Designing a minibinder against an RNA 2',3'-cyclic phosphodiesterase

The target is an RNA 2',3'-cyclic phosphodiesterase from Alkalihalobacillus. Its binding site spans several strands and the loops around them, mixing aromatic and other nonpolar side chains with many charged ones.

Target sequence: MSTHYFIAITLEDMKSELKSVQKNLDTSLFKHVVEPDDFHITLQFLGEAKEEQLSDLGEQLKEITENVSSFEITLNKIGTFGKLSQPRVLYVDVEKTKSLEHLHQMVAEACKDSGFRVDRREYRPHITLAKKWRYPEKKIGRNTPDIHKASQEISSIGLFRVAPFEIPRYKCVARYEFKK

Starting binder, a helical protein of 66 residues: MKTAEERLEAIIQELLAAADAPDFEDIFLDLLFDFYDVIEESEGEITKEELEEYYQQFLQIFRKYL

Here is the predicted structure of the unmutated complex.
Amino acid sequence: MSTHYFIAITLEDMKSELKSVQKNLDTSLFKHVVEPDDFHITLQFLGEAKEEQLSDLGEQLKEITENVSSFEITLNKIGTFGKLSQPRVLYVDVEKTKSLEHLHQMVAEACKDSGFRVDRREYRPHITLAKKWRYPEKKIGRNTPDIHKASQEISSIGLFRVAPFEIPRYKCVARYEFKK
Amino acid sequence: MKTAEERLEAIIQELLAAADAPDFEDIFLDLLFDFYDVIEESEGEITKEELEEYYQQFLQIFRKYL
Repeated sequence: MSTHYFIAITLEDMKSELKSVQKNLDTSLFKHVVEPDDFHITLQFLGEAKEEQLSDLGEQLKEITENVSSFEITLNKIGTFGKLSQPRVLYVDVEKTKSLEHLHQMVAEACKDSGFRVDRREYRPHITLAKKWRYPEKKIGRNTPDIHKASQEISSIGLFRVAPFEIPRYKCVARYEFKK
Repeated sequence: MKTAEERLEAIIQELLAAADAPDFEDIFLDLLFDFYDVIEESEGEITKEELEEYYQQFLQIFRKYL
């Protein structure tokens, strides 16, 4: 089976806070609870990649990040994807700032120029906490707790490969530091 | 309980059914991890060649509809 790659922001300063949010939610209803070392915000999923594509993308990402200043992200609220009563994914979204949106747009264009197919659907930045609804006879609780709106400075992005049978599952292959 | 082949066929059909969904990529990623679960949980139940055939079908659907 082939290896999958993605570009993401890591959340080193928020692991404990996100783990606390995770513990305060009914994640026992999900088959996959995300490890704290795997928390991230995806910028672009690449899927399969040829070495030449990754090399070209890496050169473009380096150029992009050399011209980007560090910026802040802020946790917003809990959300779900899939069925409202039995979601596929439980996540925390983040405030979609101009800086984050601009970074996403530049990364998406670099991926397209490097020969990757790029999703044209609306970008919804989020941090997955749990996946895959477990009990067909149960429903998620009606009340979503408020979360503390913690913030973190973002000063880099990473290229990651999926190692599905390891913990942590996402291995950093390259990291690209912002100019500040 | 579903066999490995039944689980893999269900994954393929669910991705096909999602081809026009606004969250198609998220559905693909969720199903990709379901694919990994079948590999881990069904060791010896399905041949390596059969597994690879399902996997290539799954990727072809993603490439076609992304």

The binder's second helix lies across the site, with the third alongside. Each trial makes substitutions in the parent, the best design so far, and is judged against it. All structures and changes in binding here are computed predictions, with no measurement to confirm them.

Give me a call on leucine in place of Tyr36, in the second helix: keep, cut, or indifferent?

Result: Cut; predicted binding worsens sharply. The tyrosine rests against the target's Met1, Pro164 and Phe165. With leucine, the binder cannot be placed reliably, so there are no new contacts to compare. A flat ring may suit this patch better than a branched chain.

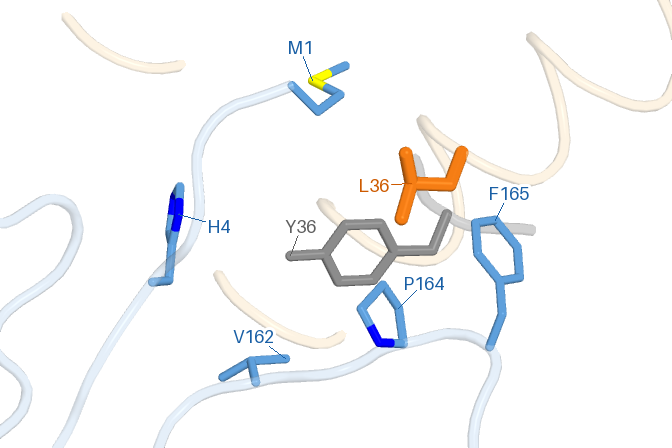
Leucine (new, orange) in place of Tyr36 (old, gray), with the target's Met1, Pro164, Phe165 and nearby residues in blue. In every panel, a dashed line is a polar contact in that particular model; the description keeps to bonds found in a majority of the models.

Does tyrosine in place of Phe28, in the second helix, reduce binding to the target?

Result: No, it is predicted to increase it, and this design becomes the parent. Phenylalanine lies against the target's Phe45. Tyrosine keeps that contact and also reaches the target's His4, forming a hydrogen bond. The likely advantage is a hydroxyl that finds a polar partner while the ring stays in place.

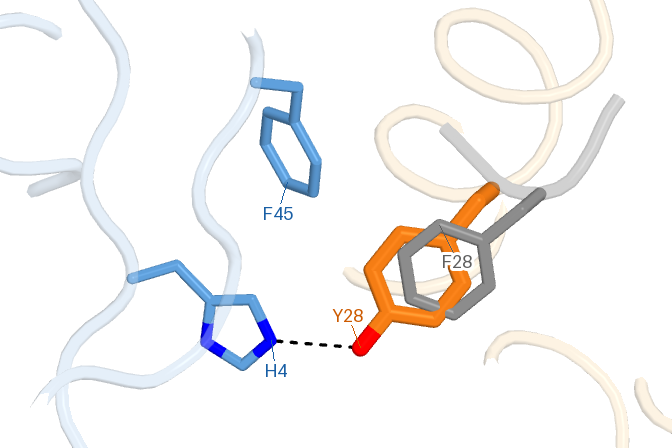
Tyrosine in place of Phe28, with the target's His4 and Phe45.

How would you describe the impact on binding of serine in place of loop residue Ala19, plus aspartate in place of second-helix Glu40?

Result: Negative, most likely, by the prediction; the parent stays. Position 19 loses its backbone hydrogen bond to the target's Arg121, and the binder's Phe24 loses touch with that arginine too. Aspartate, like glutamate, meets the target's Phe165. The loosening around Arg121 may be the cost, but neither substitution is tested alone.

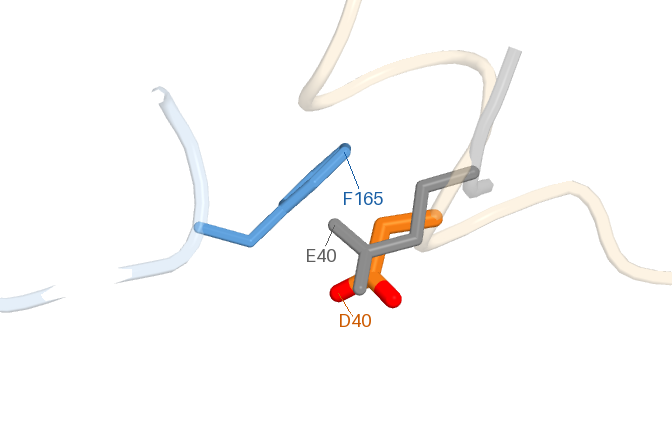
Aspartate in place of Glu40, with the target's Phe165.

What is your call on histidine in place of Tyr36, with tyrosine in place of third-helix Leu59: keep, cut, or indifferent?

Result: Keep; modelled binding improves, and both substitutions pass into the parent. Histidine, a smaller flat ring, preserves the contacts with the target's Met1, Pro164 and Phe165. Tyr59 touches the target's Glu48 as leucine did, and adds a hydrogen bond to its backbone, which leucine's side chain cannot make. The binder's Arg63 gives up its salt bridge to Glu48. Either substitution could account for the gain.

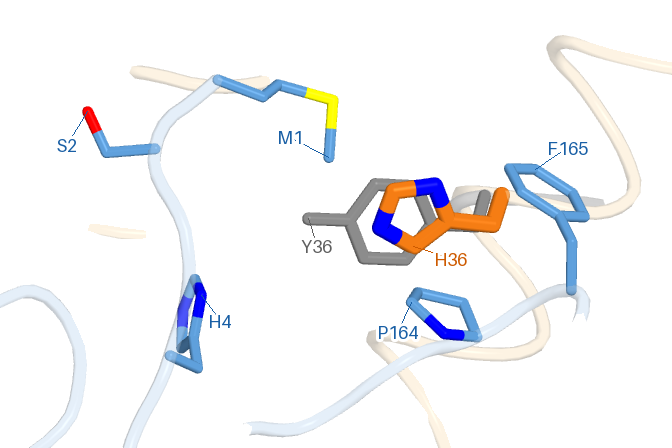
Histidine in place of Tyr36, with the target's Met1, Pro164, Phe165 and nearby residues.

Does lysine in place of Ala19, together with isoleucine in place of the terminal Leu66, reduce binding?

Result: No, predicted binding increases, and both are carried forward. Lys19 retains the backbone hydrogen bond to the target's Arg121. Ile66 keeps leucine's contacts with the target's Arg117, Asp119 and Arg121, and adds a hydrogen bond between its own backbone and that of the target's Arg120. The binder's tail may sit better on this loop, though the credit cannot be divided.

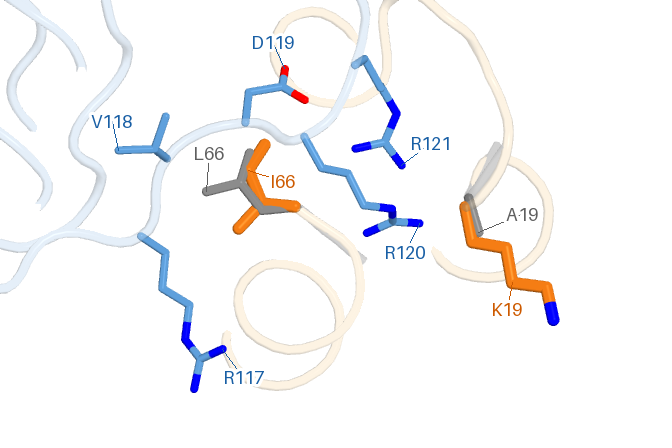
Isoleucine in place of Leu66 and lysine in place of Ala19, with the target's Arg117 through Arg121.

What is the impact of glutamine in place of Asp30 and leucine in place of His36, both in the second helix, with aspartate in place of third-helix Tyr55?

Result: Strongly negative, the prediction says, so all are dropped. Gln30 hydrogen bonds to the target's His32, which aspartate only grazed, and Leu36 touches the same residues as histidine. Tyr55, however, spans the target's Met1, His4 and Glu48, hydrogen bonding to the last, while the short aspartate reaches only Met1. That loss is a plausible cause, although leucine at 36 has already fared badly alone.

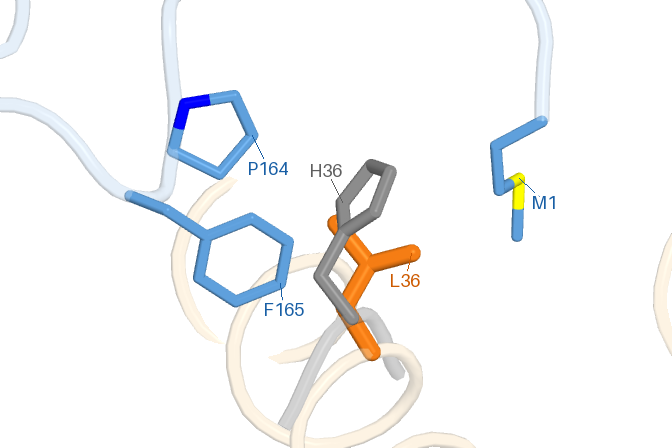
Leucine in place of His36, with the target's Met1, Pro164 and Phe165.

Keep, cut, or indifferent: methionine in place of both Leu32 and Phe33, in the second helix?

Result: Cut; computed binding worsens. Met32 extends leucine's contact with the target's His4 to Met1 and Val162. Met33 still meets the target's Val162, Pro164 and Arg169, but loses Tyr170. Flexible chains may fill this surface less well than a rigid ring and a compact leucine, though the pair hides which matters more.

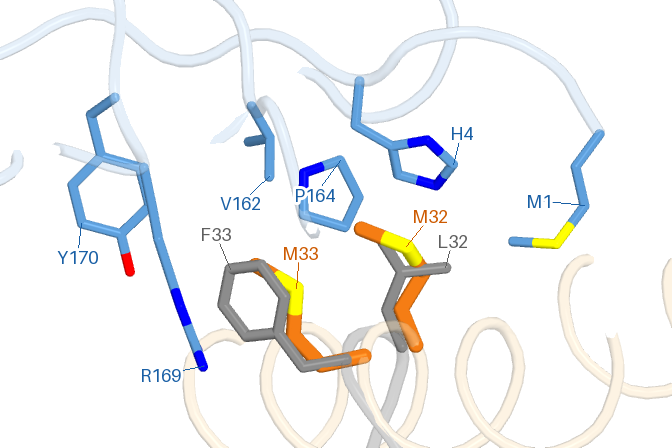
Methionines in place of Leu32 and Phe33, with target residues including His4, Val162, Pro164 and Tyr170.

Does arginine in place of Gln56, in the third helix, reduce binding?

Result: No, predicted binding holds, and the parent is unchanged. Glutamine has no lasting contact with the target, while arginine forms a salt bridge to the target's Glu48. Such pairs often add little near solvent, because both charges already interact well with water, and that may apply here.

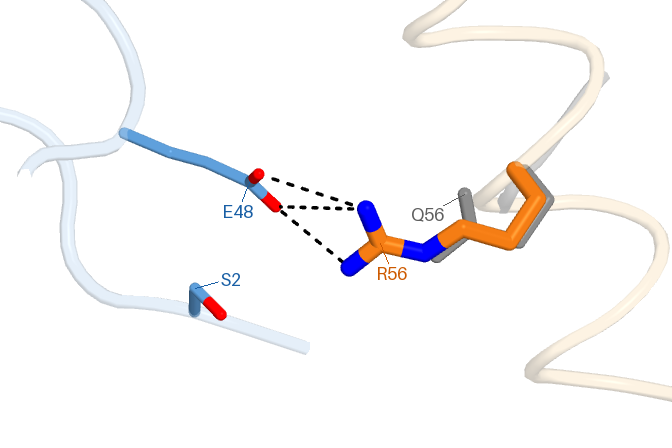
Arginine in place of Gln56, with the target's Ser2 and Glu48.

How would you describe the impact of glutamate in place of both Asp37, in the binder's second helix, and Lys48, in its third?

Result: Negligible, most likely, in the model; neither is retained. These positions make no persistent contact with the target before or after, which probably explains why even a charge reversal passes unnoticed.

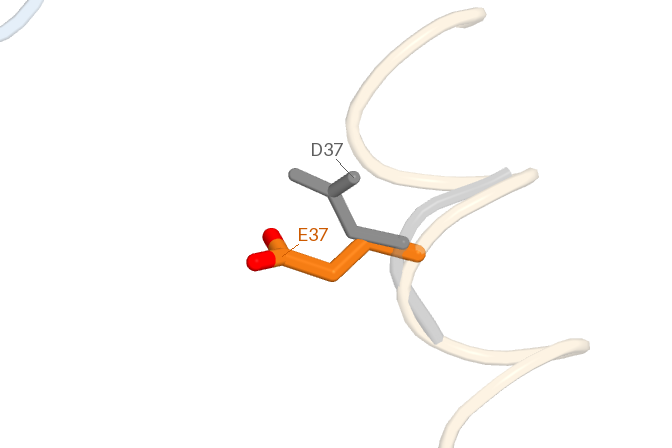
Glutamate in place of Asp37, with no target residue near enough to show.

Give me a call on phenylalanine in place of Tyr28 and tyrosine in place of His36, both starting residues: keep, cut, or indifferent?

Result: Cut; binding is predicted to worsen. Phe28 stays against the target's Phe45 but loses His4, and the binder's Leu29 leaves the target's Val162 and Tyr170. Tyr36 keeps histidine's contacts and forms its own hydrogen bond to His4, evidently without making up the difference. This fits the earlier gain from Tyr28 alone.

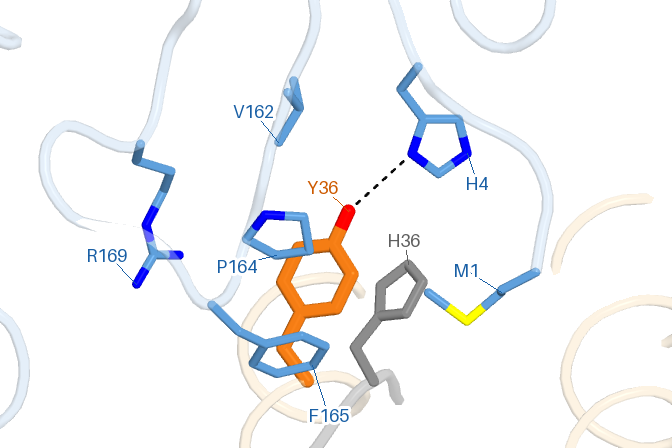
Tyrosine in place of His36, with target residues including Met1, His4, Pro164 and Phe165.

Is binding reduced by leucine in place of Glu25 and asparagine in place of Asp30, in the second helix, with lysine in place of third-helix Arg63?

Result: No, modelled binding holds, and the parent stays. Glu25 sits near the target's Asp119, negative beside negative; leucine nestles against that residue and keeps the contact with the target's Phe45. Asn30 remains marginal, brushing the target's Lys131. Arg63 crowds the target's equally positive Arg117, whereas Lys63 hydrogen bonds to it through the backbone. The contacts do not explain why these apparent improvements yield nothing.

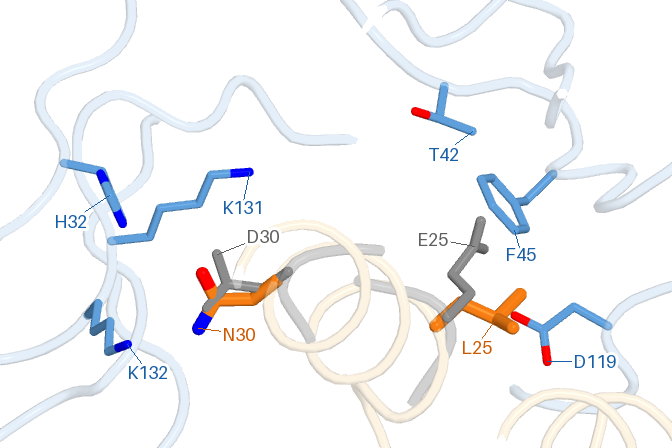
Leucine in place of Glu25 and asparagine in place of Asp30, with target residues including Phe45, Asp119 and Lys131.

How would you describe the impact of leucine in place of Tyr65, at the end of the third helix?

Result: Negligible, as computed, so tyrosine stays. Both residues use their backbone to hydrogen bond with the target's Arg120 and Arg121, which suggests the ring is dispensable.

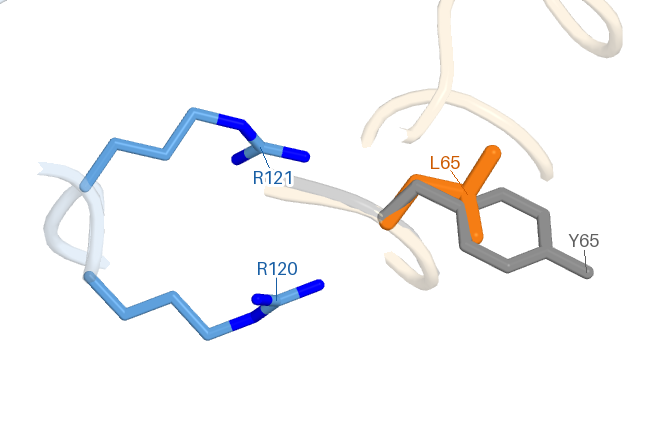
Leucine in place of Tyr65, with the target's Arg120 and Arg121.

What is your call on tryptophan in place of Glu40, with valine in place of Tyr55: keep, cut, or indifferent?

Result: Cut; predicted binding worsens. Tryptophan, for all its size, touches only the target's Phe165, as glutamate did. Valine keeps the target's Met1 but cannot reach His4 or Glu48, and the binder's Tyr59 also loses its hydrogen bond to the Glu48 backbone. Both short replacements for Tyr55 thus shed the same contacts, hinting that its reach matters, though neither comes alone.

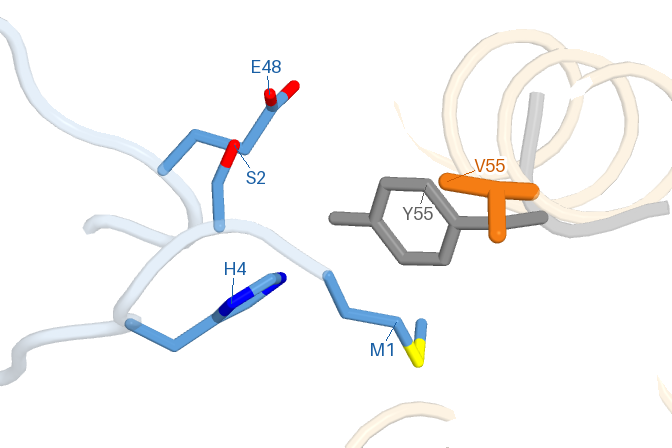
Valine in place of Tyr55, with the target's Met1, Ser2, His4 and Glu48.

Does proline in place of Glu25, with glutamate in place of neighboring Asp26 and glutamine in place of Arg63, reduce binding?

Result: No, it is predicted to increase it, and all three enter the parent. Proline, often comfortable in a helix's first turn, lies against the target's Phe45 and Asp119 without glutamate's repelling charge. Asp26 hydrogen bonds to the target's His126; the longer Glu26 keeps that bond, adds another to Thr128 and forms a salt bridge with Lys131. Neutral Gln63 still touches the target's Arg117 and gains a backbone hydrogen bond to it. Since removing the charge at 25 brought no net gain earlier, Glu26 is an appealing explanation, but it is not isolated.

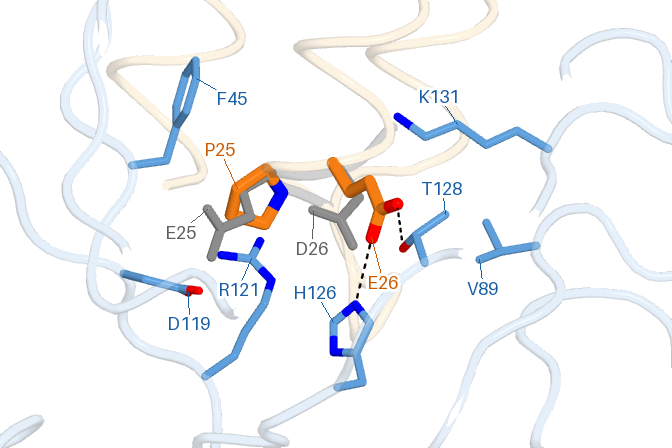
Glutamate in place of Asp26 and proline in place of Glu25, with target residues including Phe45, Asp119, His126, Thr128 and Lys131.

How would you describe the impact of aspartate in place of Tyr59?

Result: Negative, most likely, according to the model, and tyrosine stays. Aspartate gives up the ring's contact with the target's Glu48 and the hydrogen bond to its backbone, and sets a negative charge beside that acidic residue. Lost contact and repulsion probably both contribute.

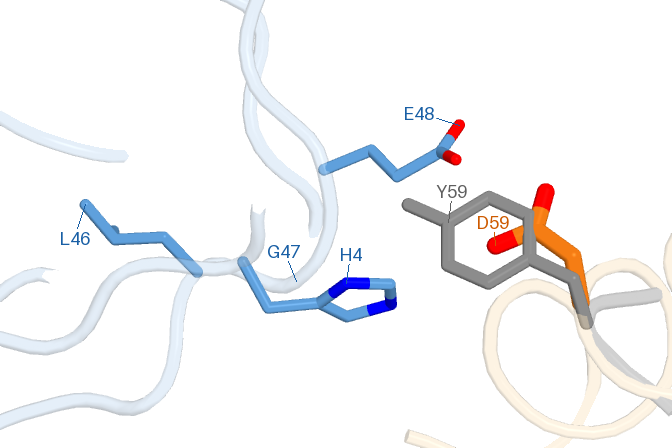
Aspartate in place of Tyr59, with the target's His4, Leu46, Gly47 and Glu48.

The best design overall carries Lys19, Pro25, Glu26, Tyr28, His36, Tyr59, Gln63 and Ile66. It is predicted to bind far better than the start, with a confidently modelled interface.

Final sequence: MKTAEERLEAIIQELLAAKDAPDFPEIYLDLLFDFHDVIEESEGEITKEELEEYYQQFYQIFQKYI

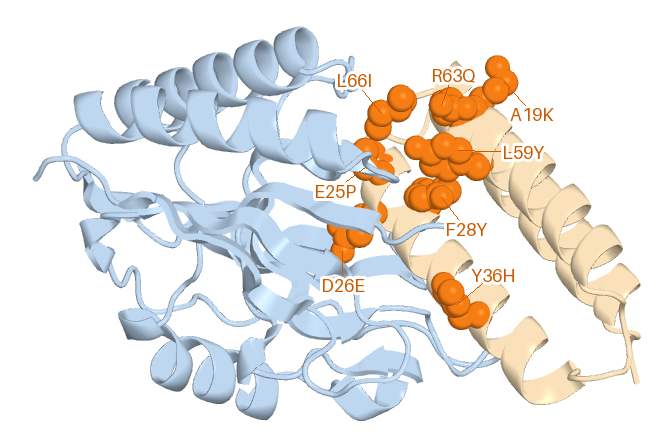
The final complex, with the target in pale blue, the binder in pale orange and side chains that differ from the start as orange spheres.

So what does this target want? The predictions favor a second helix that presents rings to its nonpolar surfaces: tyrosine at 28 for the target's Phe45 and His4, phenylalanine at 33 for its Val162, Pro164 and Tyr170, and a flat ring such as histidine at 36 for its Met1, Pro164 and Phe165. Tyr28 has the clearest support, having been tested alone. On the third helix, they favor tyrosines at 55 and 59, long enough to cover the target's Glu48 and hydrogen bond with it.

More tentatively, they favor glutamate at 26, reaching the target's His126, Thr128 and Lys131, uncharged residues at 25 and 63, and backbones at 19, 65 and 66 that stay close to the target's loop from Arg117 to Arg121. They argue against leucine at 36, aspartate at 59, short side chains at 55 and paired methionines at 32 and 33, and suggest little to gain from a salt bridge at 56 or from charges that lie away from the target.